The target is a DUF4332 domain-containing protein from Actinomycetota.

Target sequence: MPSIEAIEDIGSRHQARLKAADLGSCQNLLTAGATRRGRRVISETVGVAESRVLEWVNKADLMRIRGVSTQYSALLEAVGVDSIRKLRRSRLAQLHQALLDANDSRRNPLVQRLPSHGQIKGWIGQAKRLPQLVK

Starting nanobody, numbered sequentially along its chain: QWQLVESGGGLVQAGGSLRLSCTASGFTISTYIMGWYRQTAGNEREWVALINVSGDTAYADSVKGRFTISRDNAKNTVYLQMNSLKPEDTAVYYCTAVEDRFGIYLAPYWGQGTPVTVSS

This is the structural model for those sequences.
Amino acid sequence: MPSIEAIEDIGSRHQARLKAADLGSCQNLLTAGATRRGRRVISETVGVAESRVLEWVNKADLMRIRGVSTQYSALLEAVGVDSIRKLRRSRLAQLHQALLDANDSRRNPLVQRLPSHGQIKGWIGQAKRLPQLVK
Amino acid sequence: QWQLVESGGGLVQAGGSLRLSCTASGFTISTYIMGWYRQTAGNEREWVALINVSGDTAYADSVKGRFTISRDNAKNTVYLQMNSLKPEDTAVYYCTAVEDRFGIYLAPYWGQGTPVTVSS
Repeated sequence: MPSIEAIEDIGSRHQARLKAADLGSCQNLLTAGATRRGRRVISETVGVAESRVLEWVNKADLMRIRGVSTQYSALLEAVGVDSIRKLRRSRLAQLHQALLDANDSRRNPLVQRLPSHGQIKGWIGQAKRLPQLVK
Repeated sequence: QWQLVESGGGLVQAGGSLRLSCTASGFTISTYIMGWYRQTAGNEREWVALINVSGDTAYADSVKGRFTISRDNAKNTVYLQMNSLKPEDTAVYYCTAVEDRFGIYLAPYWGQGTPVTVSS
């Protein structure tokens, strides 16, 4: 799984805190923050609200989807798909159109190449098959 | 019993320096992420700094460049060197320890606190 730098919401100062807390990978962040108790400990260790920790953990969880690059993750976040739960409930045609609209509406597109129908179908399929980790 | 005991607090003039110490007993800090918080009267605790087992550090913006956290595993002690102190640094300073075991964080331990007063 990638570095926490793949999570756009985490600013550089928070990245430094997480890295110093040995939470610099999405795997470590997800493992440590999968439970409410774990998120509370992270919150107290790095001085960040528990709600922010949950947001980051959900995005790290999204990185379990094969083929979701940093650019594609940012695009999914832009349309409100920022967790495995939201991705698994997405309808293919609606999600595809939303990603197109979000990327095209920007002065500087988030991705150079839009994901294909097949890629998005694969992401949704993975999200439906993956076990729920974040509680 | 597992304890963290802070020391080194006191009264100091603005622009001055102080070094806080936090000594653990009942456990060894070598596998712990060590940290400092501070609290002013009537306010929530403010995160100050942390240091991991490898020596990587992070600081709150309000203290960056003025404060330095360090660890001495042989003395089972973590330090906070506070330079260029300001009246707004006046607080009770608390040491923390969190064990990172395989990416699974255990509950933090807290010290009793050591008061620091910075006069103008």

All structures and binding effects here are computed predictions, not measurements.

Trial 1 applies N52R+P108E to the starting nanobody. N52, in CDR2, hydrogen-bonds to the target's D22 and A20 backbone, while P108, in CDR3, rests on target V41. The predicted effect on binding is a large impairment. No reliable complex emerges, and either substitution could be responsible.

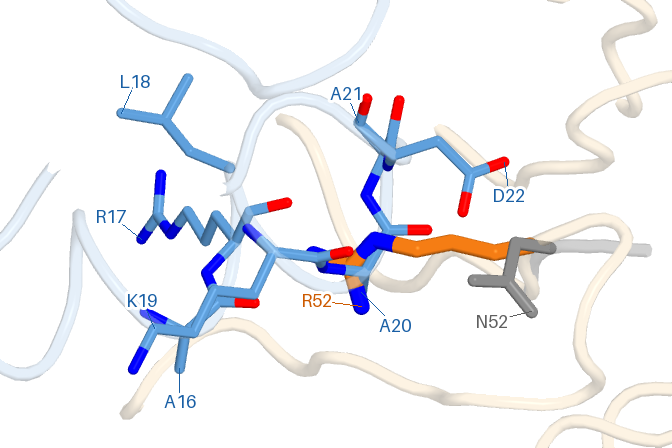
N52R is overlaid on the starting pose, with the old side chain gray, the new one orange and target residues A16 to D22 blue. Here and below, any dashes link polar atoms that lie close in one sampled model; the text counts only contacts that most of the models share.

Trial 2, N52D+A58K, changes the same asparagine and an alanine lying against target R17. In the computational screen, the pair is predicted to weaken binding greatly. The nanobody finds no dependable placement, possibly through charge repulsion: D52 would face target D22, and K58 target R17.

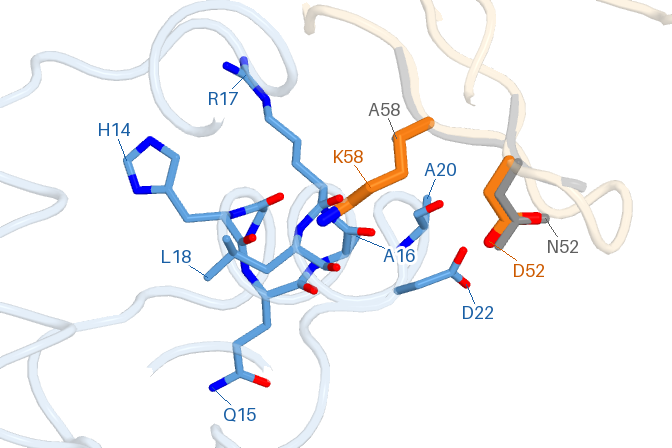
N52D+A58K is overlaid on the starting pose near target R17, A20 and D22.

Trial 3, N52I+A107D, removes the asparagine's polar group and puts a charge on a CDR3 position that grazes target R37 and V41. As modelled, it appears to compromise binding severely. The pose is unresolved, so lost hydrogen bonding is only a possible cause.

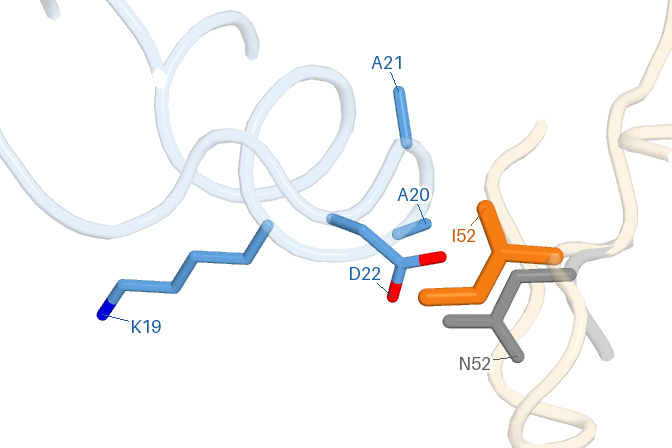
N52I is overlaid on the starting pose beside target K19 to D22.

Trial 4, N52H+L106W, puts rings in place of the asparagine and of a CDR3 leucine that brushes target R37 and V41. The prediction is a large impairment, with no convincing complex. Either ring might crowd the interface.

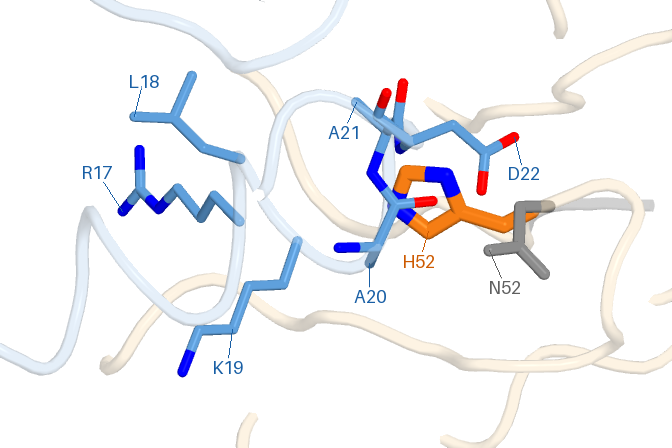
N52H is overlaid on the starting pose beside target R17 to D22.

Trial 5 is Y105F+A107E, both in CDR3. Y105 hydrogen-bonds to the target's A21 backbone and lies against its L23, V41 and T45, while A107 makes only glancing contact. The pair is predicted to strengthen binding, and the variant becomes the current lead. F105 gives up the hydrogen bond and sits among target L23, V41 and I42, a nonpolar patch that plausibly suits a phenyl ring. E107 lands near the like-charged target E44, which seems unhelpful, although the two effects are not separated.

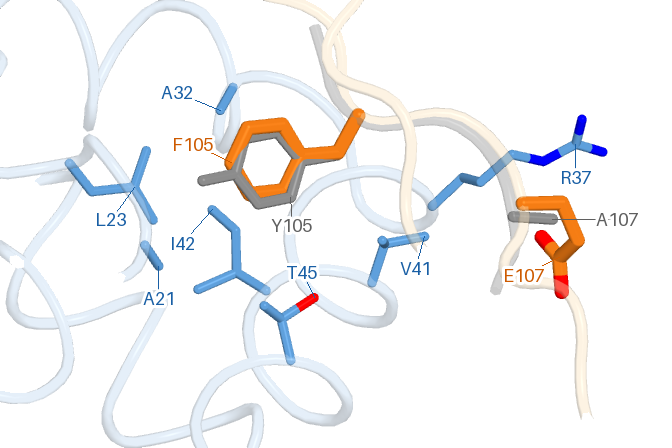
Y105F+A107E is shown with target L23, R37, V41 and I42.

Trial 6, A58Y+F105Y, enlarges the alanine beside target R17 and returns a hydroxyl to the ring on the nonpolar patch. In the calculation, it appears to compromise binding severely, leaving no credible pose. Since the starting design accommodates Y105, bulk at position 58 is the likelier cause.

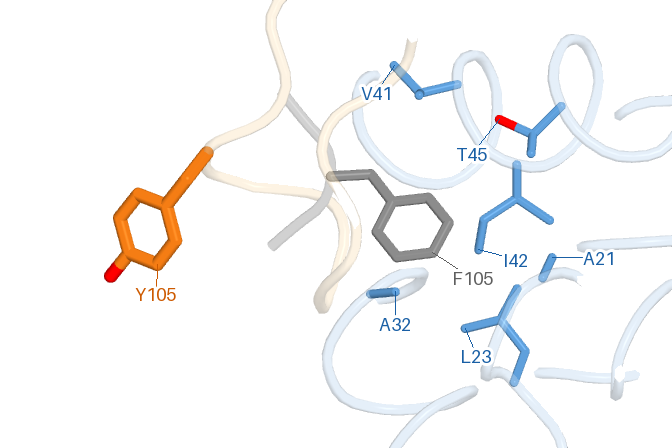
F105Y is overlaid on the current lead's pose among target A21, L23, V41 and I42.

Trial 7, E107A+P108L, removes the acid near target E44 and replaces the proline on target V41. The prediction is an improvement, and both substitutions are carried forward. A107 skims target V41, and L108 lies against target E44. Elsewhere, a hydrogen bond from N52 shifts from the target's A20 backbone to that of K19, I33 reaches target D22, and L50 trades target V46 for A21. Relief of repulsion and the new packing may both contribute.

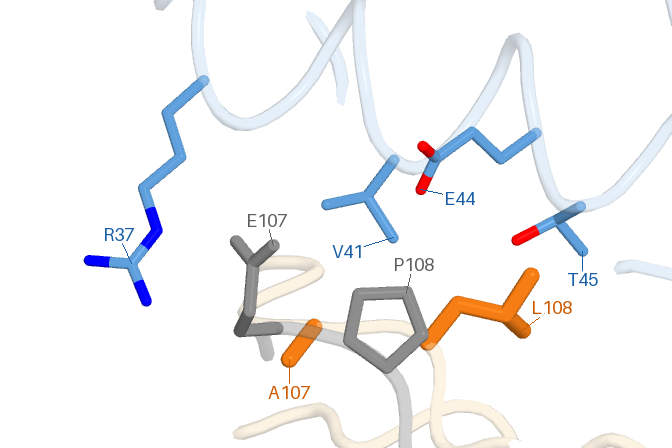
E107A+P108L is shown with target R37, V41, E44 and T45.

Trial 8, N52W+D56W, replaces the asparagine bonded to target K19, A20 and D22, along with a CDR2 aspartate touching target K19. The screen predicts much weaker binding. No trustworthy pose results, perhaps because two indole rings cannot fit against the end of this target helix.

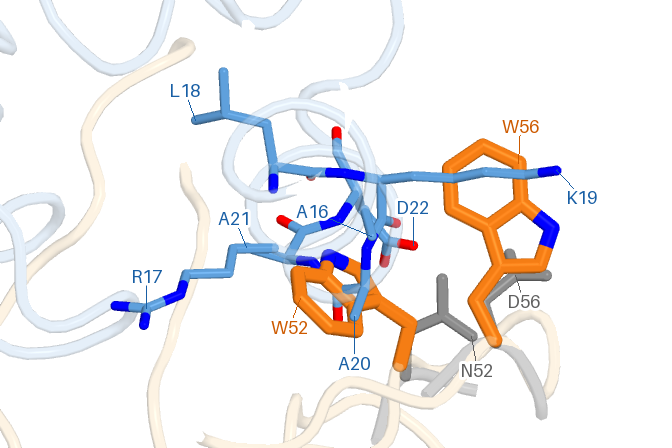
N52W+D56W is overlaid on the current lead's pose beside target A16 to D22.

Trial 9, V53P+D100R, alters a CDR2 and a CDR3 residue, neither in steady contact with the target. As modelled, it appears to boost binding, and the variant becomes the current lead. R100 forms a salt bridge with target D22, which P53 only brushes, and F105 gains contact with target T45. Charge complementarity is the readiest explanation, though proline may also stiffen CDR2.

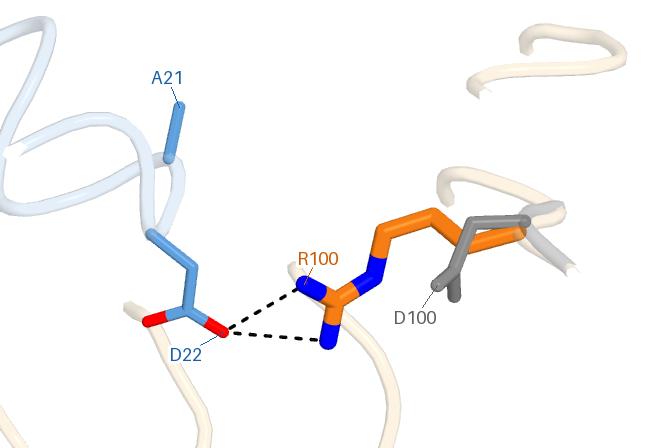
D100R is shown with target A21 and D22.

Trial 10, N52K+L108K, puts lysines in place of the asparagine at target D22 and the leucine on target E44. A large impairment is predicted, with no settled pose. Nearby opposite charges seem insufficient, perhaps because lysine cannot reproduce the close fit of N52.

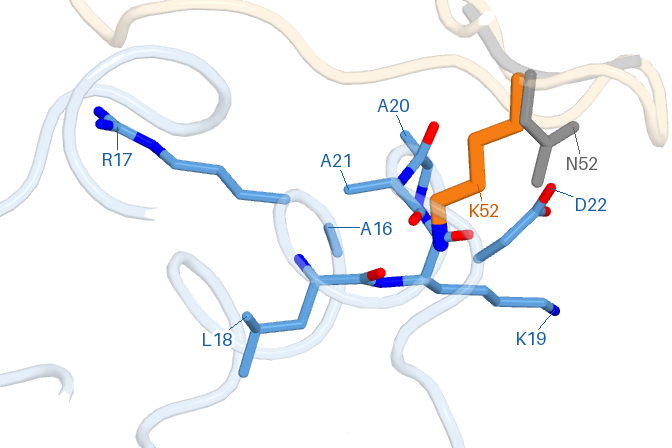
N52K is overlaid on the current lead's pose beside target A16 to D22.

Trial 11 is L50G+F105Y. L50, in CDR2, spans target A20, A21 and T45, while F105 covers target L23, A32, V41, I42 and T45. The pair is predicted to weaken binding. Y105 keeps those neighbors and bonds to the target's A21 backbone, but G50 scarcely reaches target A20, and framework W47 loses target G47. The gap left by leucine is the likely cost.

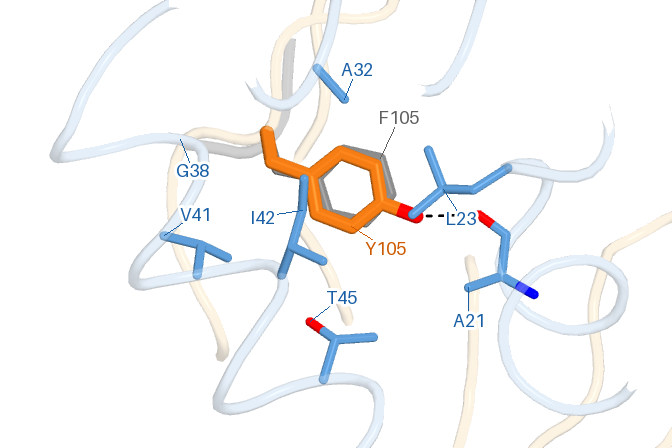
F105Y is shown with target A21, L23, V41 and T45.

Trial 12, A58L+R100Y, changes the alanine now against target A16 and R17 and the arginine paired with target D22. In the calculation, it appears to compromise binding severely. Without a reliable complex, crowding at position 58 and loss of the salt bridge both remain plausible causes.

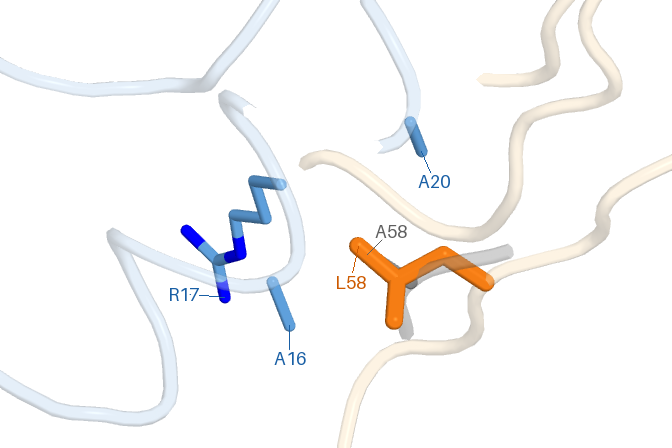
A58L is shown with target A16, R17 and A20.

Trial 13, A58I+I104L, changes the same alanine and a CDR3 isoleucine that grazes target T31. The predicted effect is an impairment. I58 adds contact with target A20, L104 settles on target T31, and framework Y37 bonds to the target's T45 backbone. However, W47 loses its own bond to that backbone and its contact with target V46, and I33 leaves target D22. A larger residue at 58 may push its neighbors out of position.

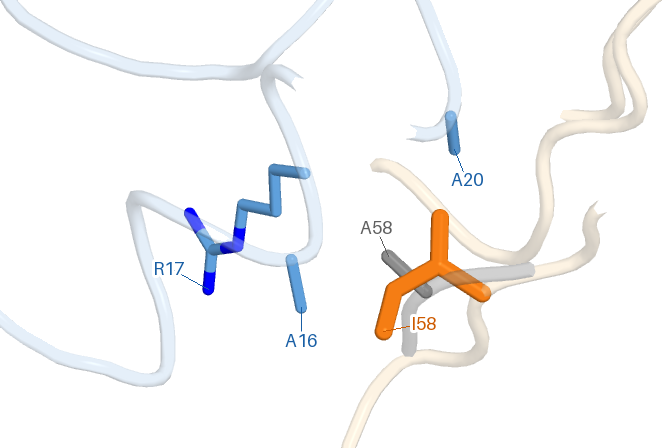
A58I is shown with target A16, R17 and A20.

Trial 14, L50F+F105I, makes the leucine over target A20, A21 and T45 aromatic and takes the ring off the nonpolar patch. The screen predicts far weaker binding and yields no clear pose. Both positions remain hydrophobic, which suggests that shape matters at one or both.

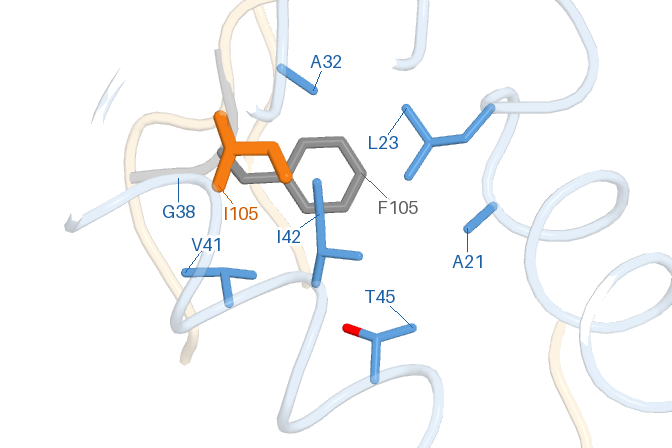
F105I is shown with target L23, A32, V41 and I42.

Trial 15 is I51M+V98H. I51, in CDR2, lightly touches target A20, and V98, in CDR3, rests on target T45. As modelled, the pair appears to compromise binding severely. M51 stays marginal and H98 gains a hydrogen bond to target T45, but F105 loses that threonine and W47 loses target V46 and G47. Histidine may disturb the surrounding packing, though an effect of methionine is not excluded.

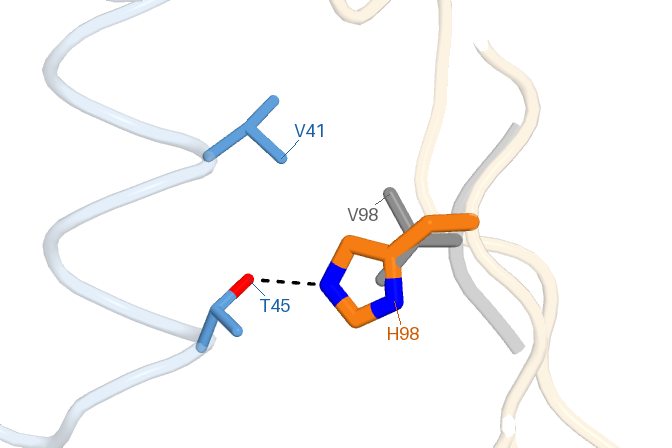
V98H is shown with target V41 and T45.

Trial 16, N52S+F105Y, shortens the residue bonded to target K19, A20 and D22 and adds a hydroxyl to the ring on the nonpolar patch. The prediction is essentially no change, and the current lead stays. S52 keeps the main-chain bond to target A20 but loses the other hydrogen bonds, I33 leaves target D22, and Y105 bonds to the target's A21 backbone. Serine may be small enough to preserve the fit, or the two substitutions may offset each other.

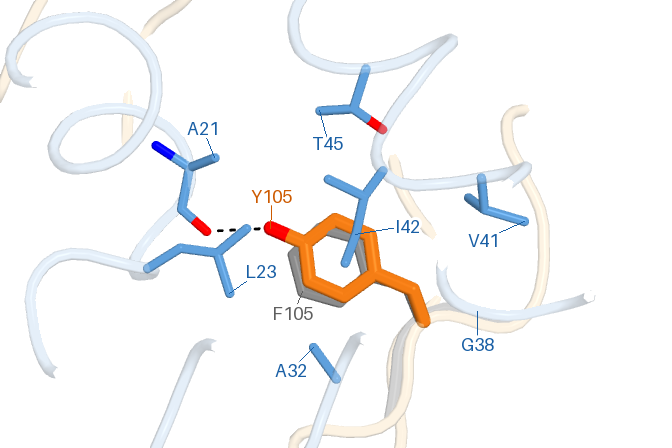
F105Y is shown with target A21, L23, A32 and I42.

The best design overall comes from trial 9, carries V53P+D100R+Y105F+P108L, and is predicted to bind far better than the start.

Final sequence: QWQLVESGGGLVQAGGSLRLSCTASGFTISTYIMGWYRQTAGNEREWVALINPSGDTAYADSVKGRFTISRDNAKNTVYLQMNSLKPEDTAVYYCTAVERRFGIFLALYWGQGTPVTVSS

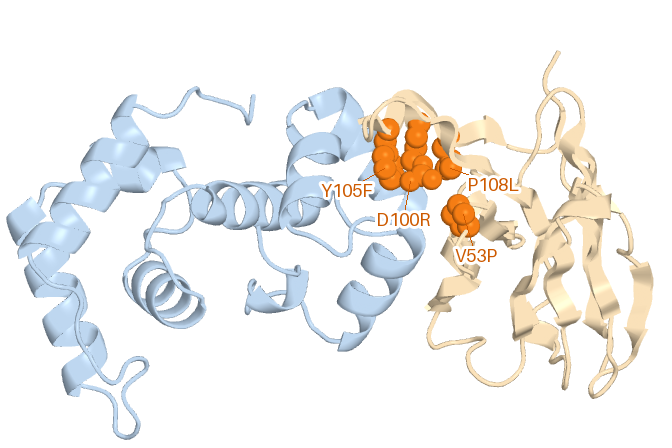
The final complex is shown with the target pale blue, the nanobody pale orange and the side chains that differ from the start as orange spheres.

The predictions favor a binder that lays closely fitting nonpolar side chains across the target's helices. Position 105 suits an aromatic ring over target L23, A32, V41, I42 and T45, with phenylalanine in the best design and tyrosine also accommodated. L50 and V98 meet target T45, and L108 meets target E44. The framework contributes too, although these positions are never varied: Y37 and W47 hydrogen-bond to the target's E44 and T45 backbone, and D61 pairs with target R13.

Around target K19 to D22, the predictions favor a compact, uncharged polar residue at 52, asparagine or possibly serine, and an arginine at 100 to meet the target's aspartate. They favor keeping alanine at 58, and they disfavor bulky or charged residues at 52, glycine at 50 and acids facing target D22 or E44. Because the substitutions come in pairs, each preference is an inference, but together they suggest that an added contact is worth little if it displaces the packing around it.